A tyrosine stands out at this site: it sits in a target loop beside an exposed β-strand, offering an aromatic surface to whatever pairs with that strand. The target is a predicted transcriptional regulator from Pseudomonadota, and the binder is a 64-residue minibinder. All structures and binding effects here come from computation, and none is an experimental observation.

Target: MKNAEQSRCVIGIKGQTPDPDYPVDIWFDSLKSVTNVLSKENQQRLKVIAEQQPQSVTELAALTGRAVSNVSRTLKTLGKYNLVEMLSTKTMLSPKVIHQEFLVAVNNDK

Starting binder: EDEEEEFTRYIRVGDVVVEVDVRIKGGKITLPLRLDIKDLDYFEELLEKFEELLEELARAIAAR

Folding the sequences together gives this model.
């Protein structure tokens, strides 16, 4: 199992041929789309999840001062890009940050 | 068997300096930009300067 590299996610841009040394984990349409998904608001939510480890979506909403519906939509977006996963127990779904470090691999190939 | 160059460039965003390890192989430029979730406050400006670096390197290669 990859220890240090398990926490690092390689982001690639669709249409580019990845360097074999940087196999892509997550594909984005453009650098602009990376900026949109990792917006300042979404960054804040990722930080709260990683640092405060809420046990439910309701707890995350309380910690961020946002409505549950707002937080739920954000978690769906972040989950679509494999930035967050939902861990289930018998009674709860809790969010977990999959990656805290990223490598954006861009080249002049198009 | 292909030509390969590796070197470091630095991007400055306000008071923060970000290290970029540049790879050039057969005229193809690869820029791995390392980001930490804690350091995303300057992300948009960082990406703008990242794109400028790519253009600068491409021009330098074309001038060889």
């Amino acid at each position: 199992m990859k220890n240090a590299e398990q926490s690092r996610c390689v982001i690639g841009i669709k249409g580019q041929t990845p360097d074999p040394d940087y196999p892509v984990d997550i594909w984005f349409d453009s650098l602009k789309s990376v900026t949109n998904v990792l917006s300042k608001e979404n960054q804040q939510r990722l930080k709260v999840i990683a640092e405060q480890q809420p046990q439910s979506v309701t707890e995350l909403a309380a910690l961020t001062g946002r409505a549950v519906s707002n937080v739920s939509r954000t978690l769906k977006t972040l989950g679509k890009y494999n930035l967050v996963e939902m861990l289930s127990t018998k009674t709860m779904l809790s969010p977990k940050v999959i990656h805290q470090e990223f490598l954006v691999a861009v080249n002049n190939d198009k | 068997e292909d030509e390969e160059e590796e070197f470091t460039r630095y991007i400055r965003v306000g008071d923060v300096v970000v290290e970029v390890d540049v790879r050039i192989k057969g005229g193809k430029i690869t820029l791995p930009l390392r980001l930490d979730i804690k350091d995303l406050d300057y992300f948009e400006e960082l990406l703008e300067k990242f794109e400028e670096l790519l253009e600068e390197l491409a021009r330098a290669i074309a001038a060889r």

That tyrosine is the target's Y22. The binder's third strand runs alongside the target's strand, with binder I29, L31, L33, L35 and I37 forming backbone hydrogen bonds to target N108, V106, V104, F102 and Q100, respectively. The binder's helix covers target L31, V34, T35 and L38. Mutations always refer to the binder, and each mutant is compared with the working design, the best so far.

## Positions 29 and 33

Q: What does I29→M + L33→N do to the starting design?

A: The mutant ranks far worse and is set aside. Originally, these positions pair with the backbone of target N108 and V104; now no reliable bound arrangement emerges. Asparagine is polar and a poor strand former, so it may unsettle the pairing, though methionine could share the blame.

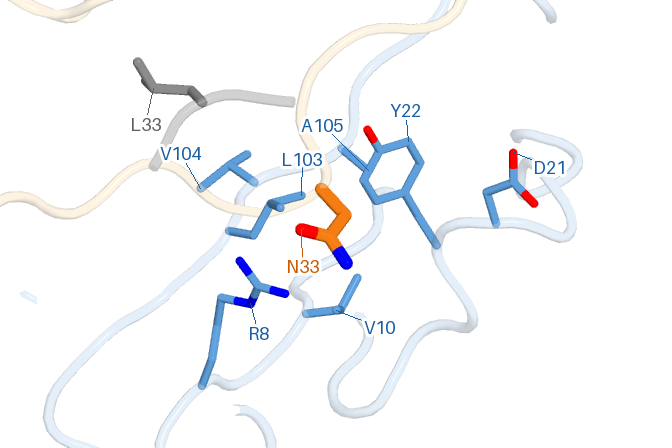
L33→N, overlaid on the earlier design's pose near target Y22, L103, V104 and A105, with the old side chain gray, the new one orange and target residues blue. Here and below, any dashes link polar atoms that lie close in one sampled model; the text counts only contacts that most of the models share.

## Positions 23 and 32

Q: How does R23→K + P32→V fare?

A: It comes out far ahead in the prediction and becomes the working design. Binder K23 keeps arginine's salt bridges to target D19 and D21. Binder V32 rests against target Y22 and L103, as proline did, and also reaches A105. Valine suits a β-strand much better than proline, a plausible source of the gain, although the mutations are not tested apart.

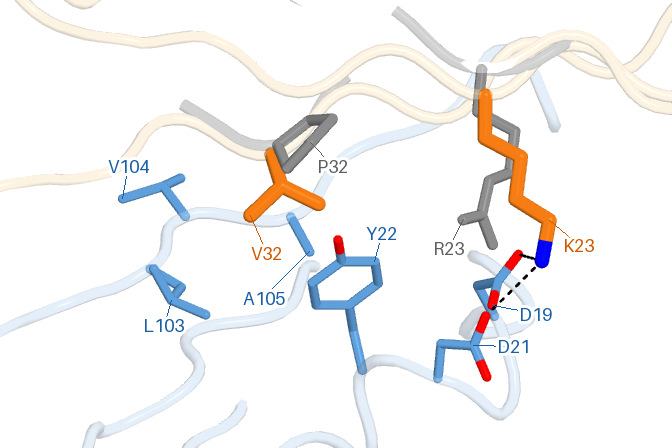
P32→V + R23→K with target D19, D21, Y22, L103 and A105.

## Positions 29 and 30

Q: Do the smaller side chains of I29→V + T30→S matter?

A: The predicted effect is neutral, so the working design stands. Valine loses isoleucine's packing against target N108 but keeps the hydrogen bonds. Serine, like threonine, only grazes target V106 and N107, so there seems little to lose there.

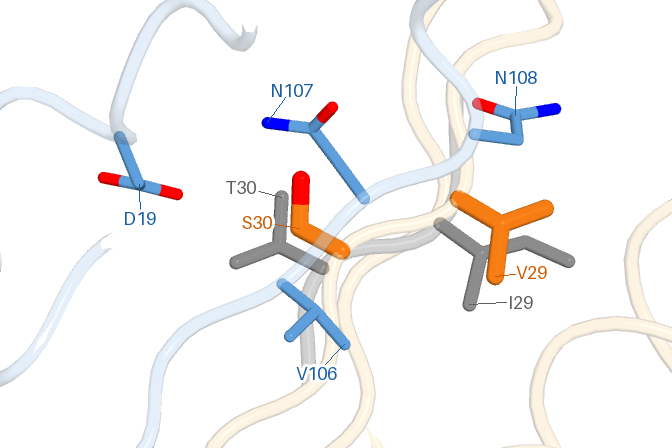
I29→V + T30→S beside target D19, V106, N107 and N108.

## Positions 21 and 30

Q: What about D21→E + T30→I?

A: This mutant ranks about level and is not kept. Binder residue 21 hardly meets target Y22 at either length. Isoleucine at 30 packs against target D19, but a hydrocarbon probably gains little from a charged partner.

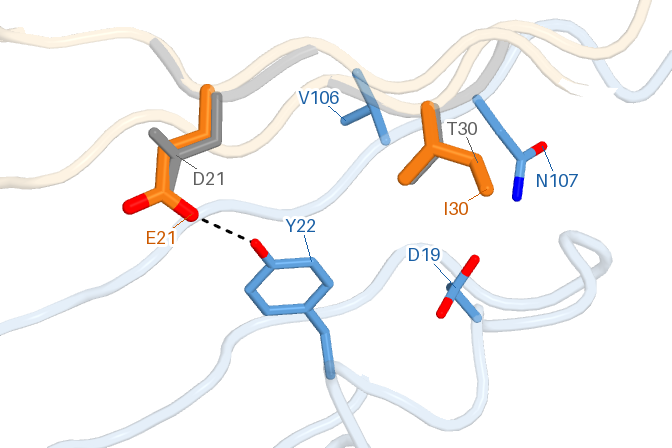
T30→I + D21→E near target D19, Y22, V106 and N107.

## Positions 21 and 44

Q: What follows from D21→E + E44→R, which includes a charge reversal?

A: The prediction is essentially unchanged, and neither mutation is retained. Binder E21 again just brushes target Y22. Arginine at 44 lies against target T35 as glutamate did, suggesting that this contact is indifferent to charge.

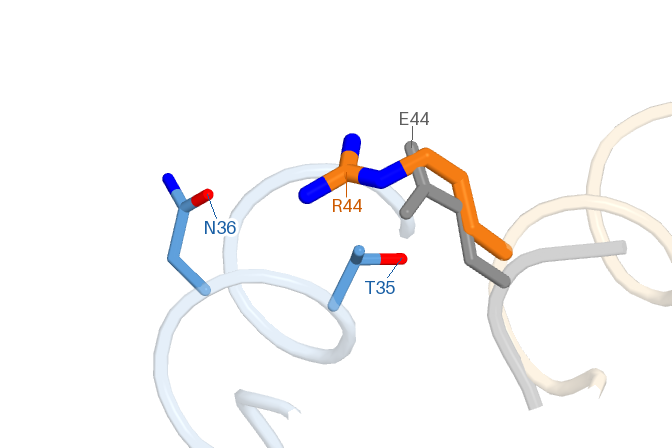
E44→R next to target T35 and N36.

## Positions 44 and 54

Q: How does the binder's helix take E44→G + L54→I?

A: The result is a computed tie, leaving the working design in place. Glycine gives up the contact with target T35, while isoleucine packs on target V106, which leucine only skimmed. The salt bridge from binder K28 to target D109 also disappears. Gains and losses may cancel.

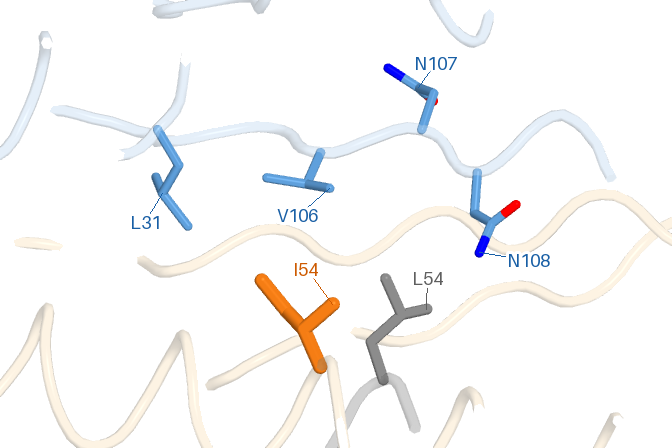
L54→I near target L31, V106, N107 and N108.

## Positions 34 and 35

Q: What happens with R34→Q + L35→D?

A: The predicted effect is negative, and the pair is dropped. Glutamine largely loses arginine's packing on target L103, and aspartate loses the backbone hydrogen bond to target F102. A charged, weak strand former probably fits poorly beside this hydrophobic stretch.

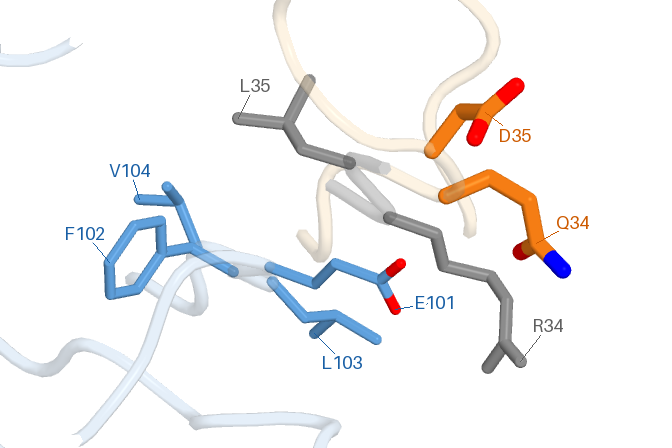
R34→Q + L35→D along target E101, F102, L103 and V104.

## Positions 29 and 32

Q: Where does I29→V + V32→L land?

A: It ranks better, and both mutations enter the working design. Binder V29 retains the contacts with target N108, and L32 touches the same target Y22, L103 and A105 as valine. Nearby, binder L35 gains packing on target V104 and a backbone hydrogen bond to target R8. Since I29→V was part of a neutral mutant earlier, leucine is the likelier contributor, perhaps by filling the patch more fully.

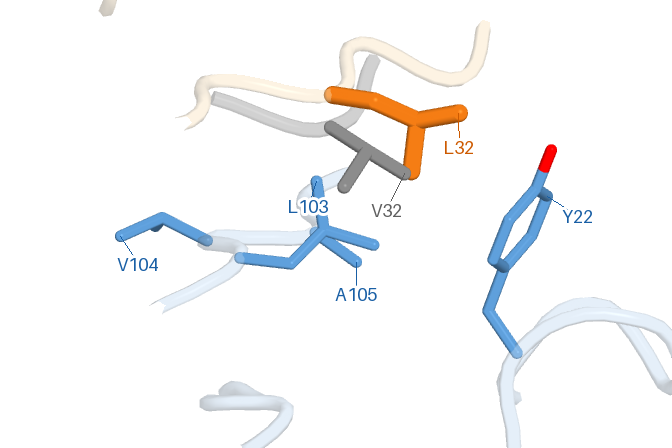
V32→L with target Y22, L103, V104 and A105.

## Positions 30 and 36

Q: What is the effect of T30→S + D36→P?

A: The combination is computed to be unfavorable and is discarded. Position 30 stays marginal, but proline removes the salt bridge that binder D36 now makes with target R8. That loss, or proline's constraint on the backbone, probably outweighs relief from repulsion by target E101.

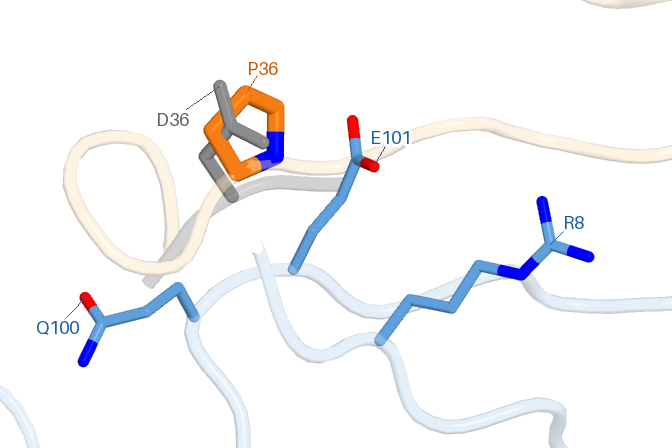
D36→P near target R8, Q100 and E101.

## Positions 28 and 36

Q: And K28→R + D36→P?

A: This mutant comes out behind in the prediction and is not adopted. Arginine preserves lysine's salt bridge to target D109 but replaces its hydrogen bond to the target T17 backbone with simple packing. Proline again forfeits the bridge to target R8. Its presence in both mutants makes it the main suspect.

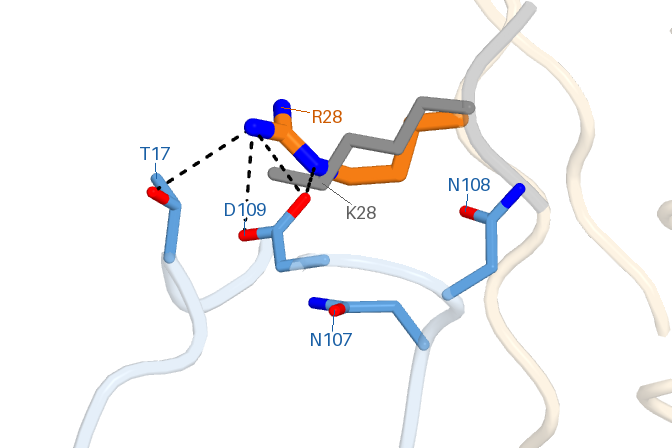
K28→R among target T17, N107, N108 and D109.

## Positions 34 and 37

Q: How does R34→E + I37→Y compare?

A: It ranks worse, so the working design holds. Glutamate turns a like-charge approach to target R8 into a salt bridge, but binder L35 and D36 lose their bonds to that arginine. Tyrosine still packs on target L46 and Q100 and reaches A50, yet the backbone bond to Q100 is gone. The ring may be too bulky to preserve the pairing.

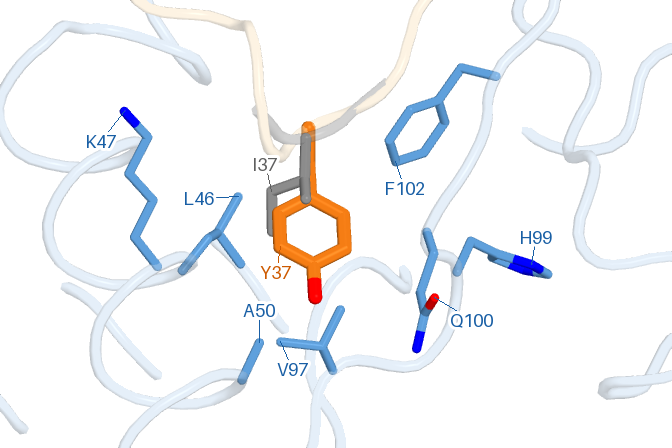
I37→Y among target L46, K47, A50, V97, Q100 and F102.

## Positions 28 and 33

Q: What comes of trimming side chains with K28→A + L33→A?

A: The predicted effect is strongly negative, and the mutant is rejected. Alanine at 28 merely touches target D109, losing the salt bridge and the contacts with target T17 and N107. Alanine at 33 keeps the backbone bond to target V104. Both mutants that replace binder L33 fall steeply, hinting that its side chain supports the strand, though neither isolates it.

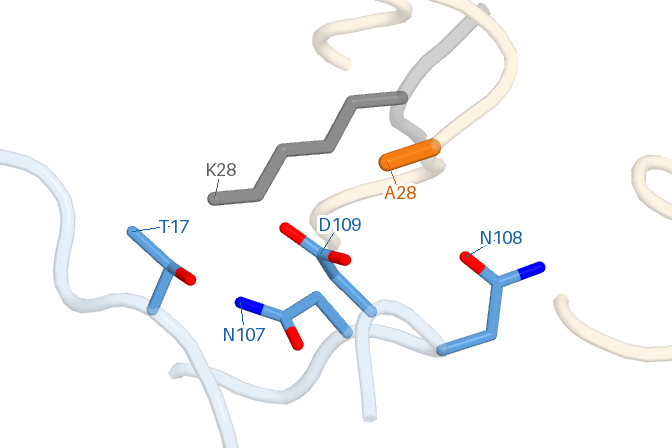
K28→A near target T17, N107, N108 and D109.

## Positions 31 and 34

Q: What do the charges of L31→K + R34→E bring?

A: The change is computed to be unfavorable and goes no further. Lysine keeps the backbone bond to target V106, packs against it and adds a hydrogen bond to target N108. Glutamate lies on target L103 without bridging to R8. Meanwhile, binder K28 loses hold of target T17 and N107, so the new contacts may come at their neighbors' expense.

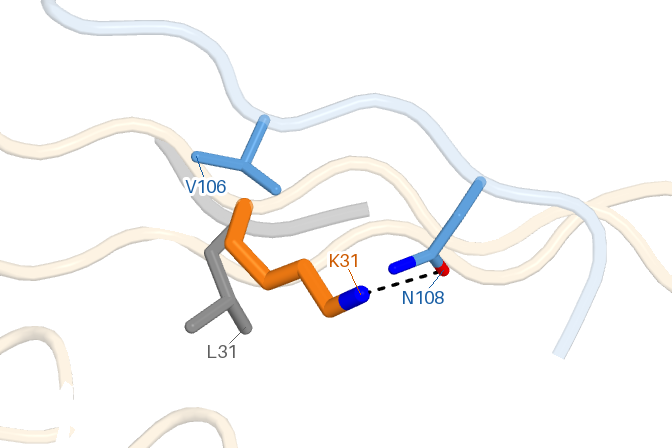
L31→K beside target V106 and N108.

## Positions 29 and 31

Q: How does the strand respond to V29→S + L31→I?

A: The mutant falls behind in the prediction and is left aside. Backbone pairing with target N108 and V106 survives, but position 29 loses its packing and additional hydrogen bond to N108. Binder K28 also loses its bridge to target D109. Serine may hold this end of the strand less firmly than valine or isoleucine.

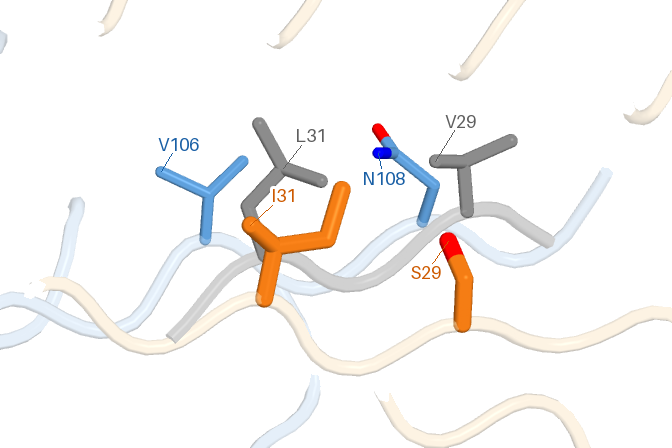
V29→S + L31→I opposite target V106 and N108.

## Positions 28 and 47

Q: What does K28→S + L47→F yield?

A: It ranks worse and is not carried forward. Phenylalanine adds target L31 to leucine's contact with target V34, although binder F43 loses its own contact there. Serine is too short to reproduce lysine's links to target T17, N107 and D109, which is probably the larger cost.

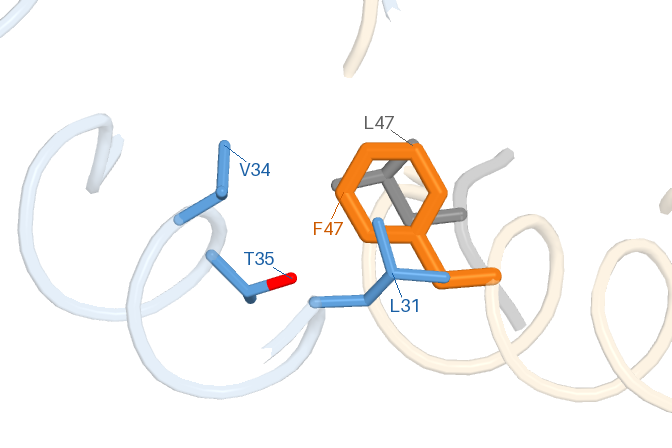
L47→F near target L31, V34 and T35.

## Positions 34 and 35 again

Q: What is the outcome of R34→K + L35→A?

A: The predicted effect is negative, and the working design stays. Lysine remains near the like charge of target R8 without arginine's packing. Alanine keeps the backbone bond to target F102 but loses the contacts with target V104 and R8, and binder D36 loses its salt bridge. As with aspartate earlier, a large hydrophobic side chain at 35 seems to be missed.

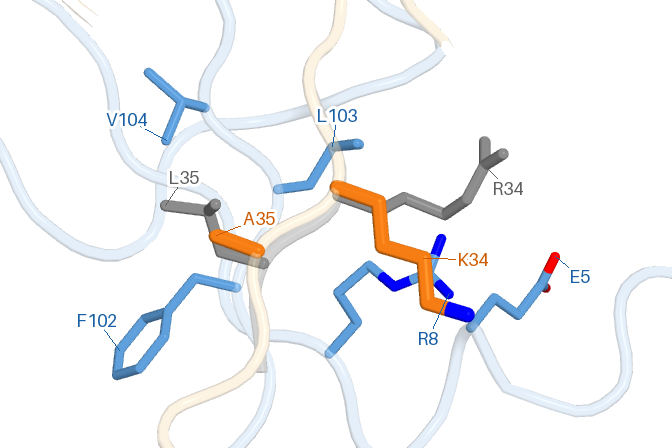
L35→A + R34→K near target R8, F102, L103 and V104.

## Positions 37 and 42

Q: What happens in the binder's loop with I37→L + Y42→G?

A: The pair is computed to be favorable and joins the working design. Leucine reproduces isoleucine's packing on target L46 and Q100 and its backbone bond to Q100. Neither residue at 42 contacts the target consistently, and the bridge from binder D41 to target K47 is lost. The contacts do not explain this gain.

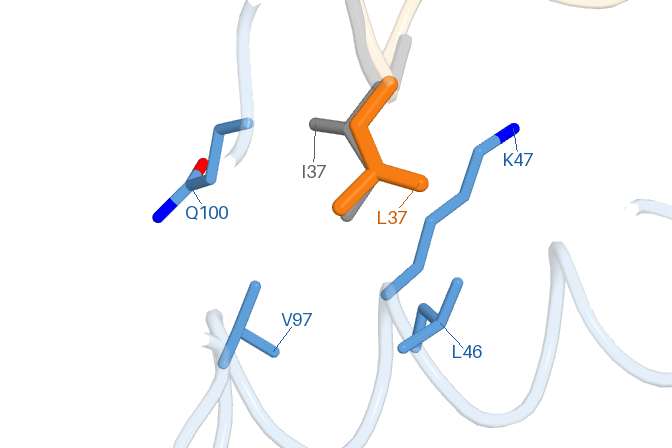
I37→L among target L46, K47, V97 and Q100.

## Positions 31 and 32

Q: How does L31→G + L32→V turn out?

A: It comes out behind in the prediction and is not taken up. Glycine keeps the backbone bond to target V106, and valine still meets target Y22, L103 and A105. However, binder F50 and L54 lose contact with target L31 and N107, respectively. Glycine may loosen the strand and its support for the helix, while valine undoes an earlier accepted mutation.

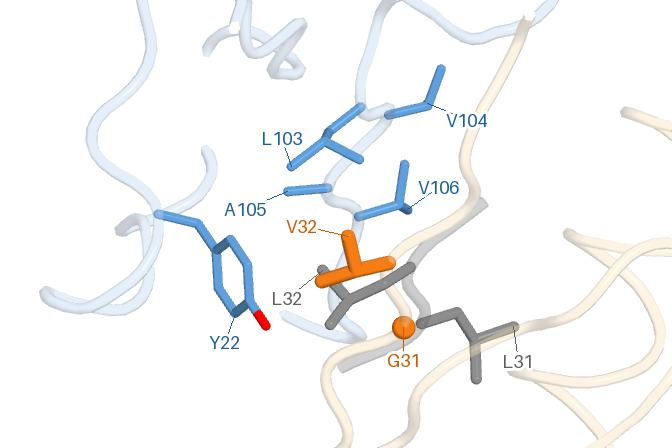
L32→V + L31→G along target Y22, L103, A105 and V106.

## What this target wants

The best design carries R23→K + I29→V + P32→L + I37→L + Y42→G. It ranks far better than the start, and its interface is predicted with confidence.

Final binder: EDEEEEFTRYIRVGDVVVEVDVKIKGGKVTLLLRLDLKDLDGFEELLEKFEELLEELARAIAAR

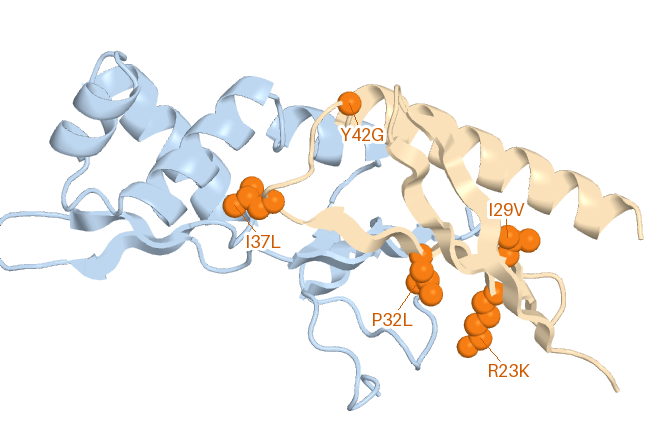
The final complex, with the target pale blue, the binder pale orange and side chains that differ from the start as orange spheres.

The predictions favor a binder strand paired with the target from Q100 to N108, with aliphatic side chains at binder positions 29, 31, 33, 35 and 37. Valine or isoleucine serves at 29, and the best design has leucine at the others. Leucine at binder 32 covers target Y22, L103 and A105. From the helix, binder F43, L47, F50 and L54 cover the hydrophobic surface around target L31, V34, L38 and V106.

Around this core, the favored charges are binder K23 facing target D19 and D21, binder K28 reaching target T17 and D109, and binder D36 meeting target R8. Binder R34 is worth keeping despite the nearby like charge, since every mutant replacing it ranks worse. Binder positions 21, 30 and 44 appear tolerant.

The predictions argue against proline at binder 32 or 36, short side chains at 28, small or polar residues at the pairing positions, and tyrosine at 37. Because every mutant combines mutations, these preferences for individual positions remain inferences.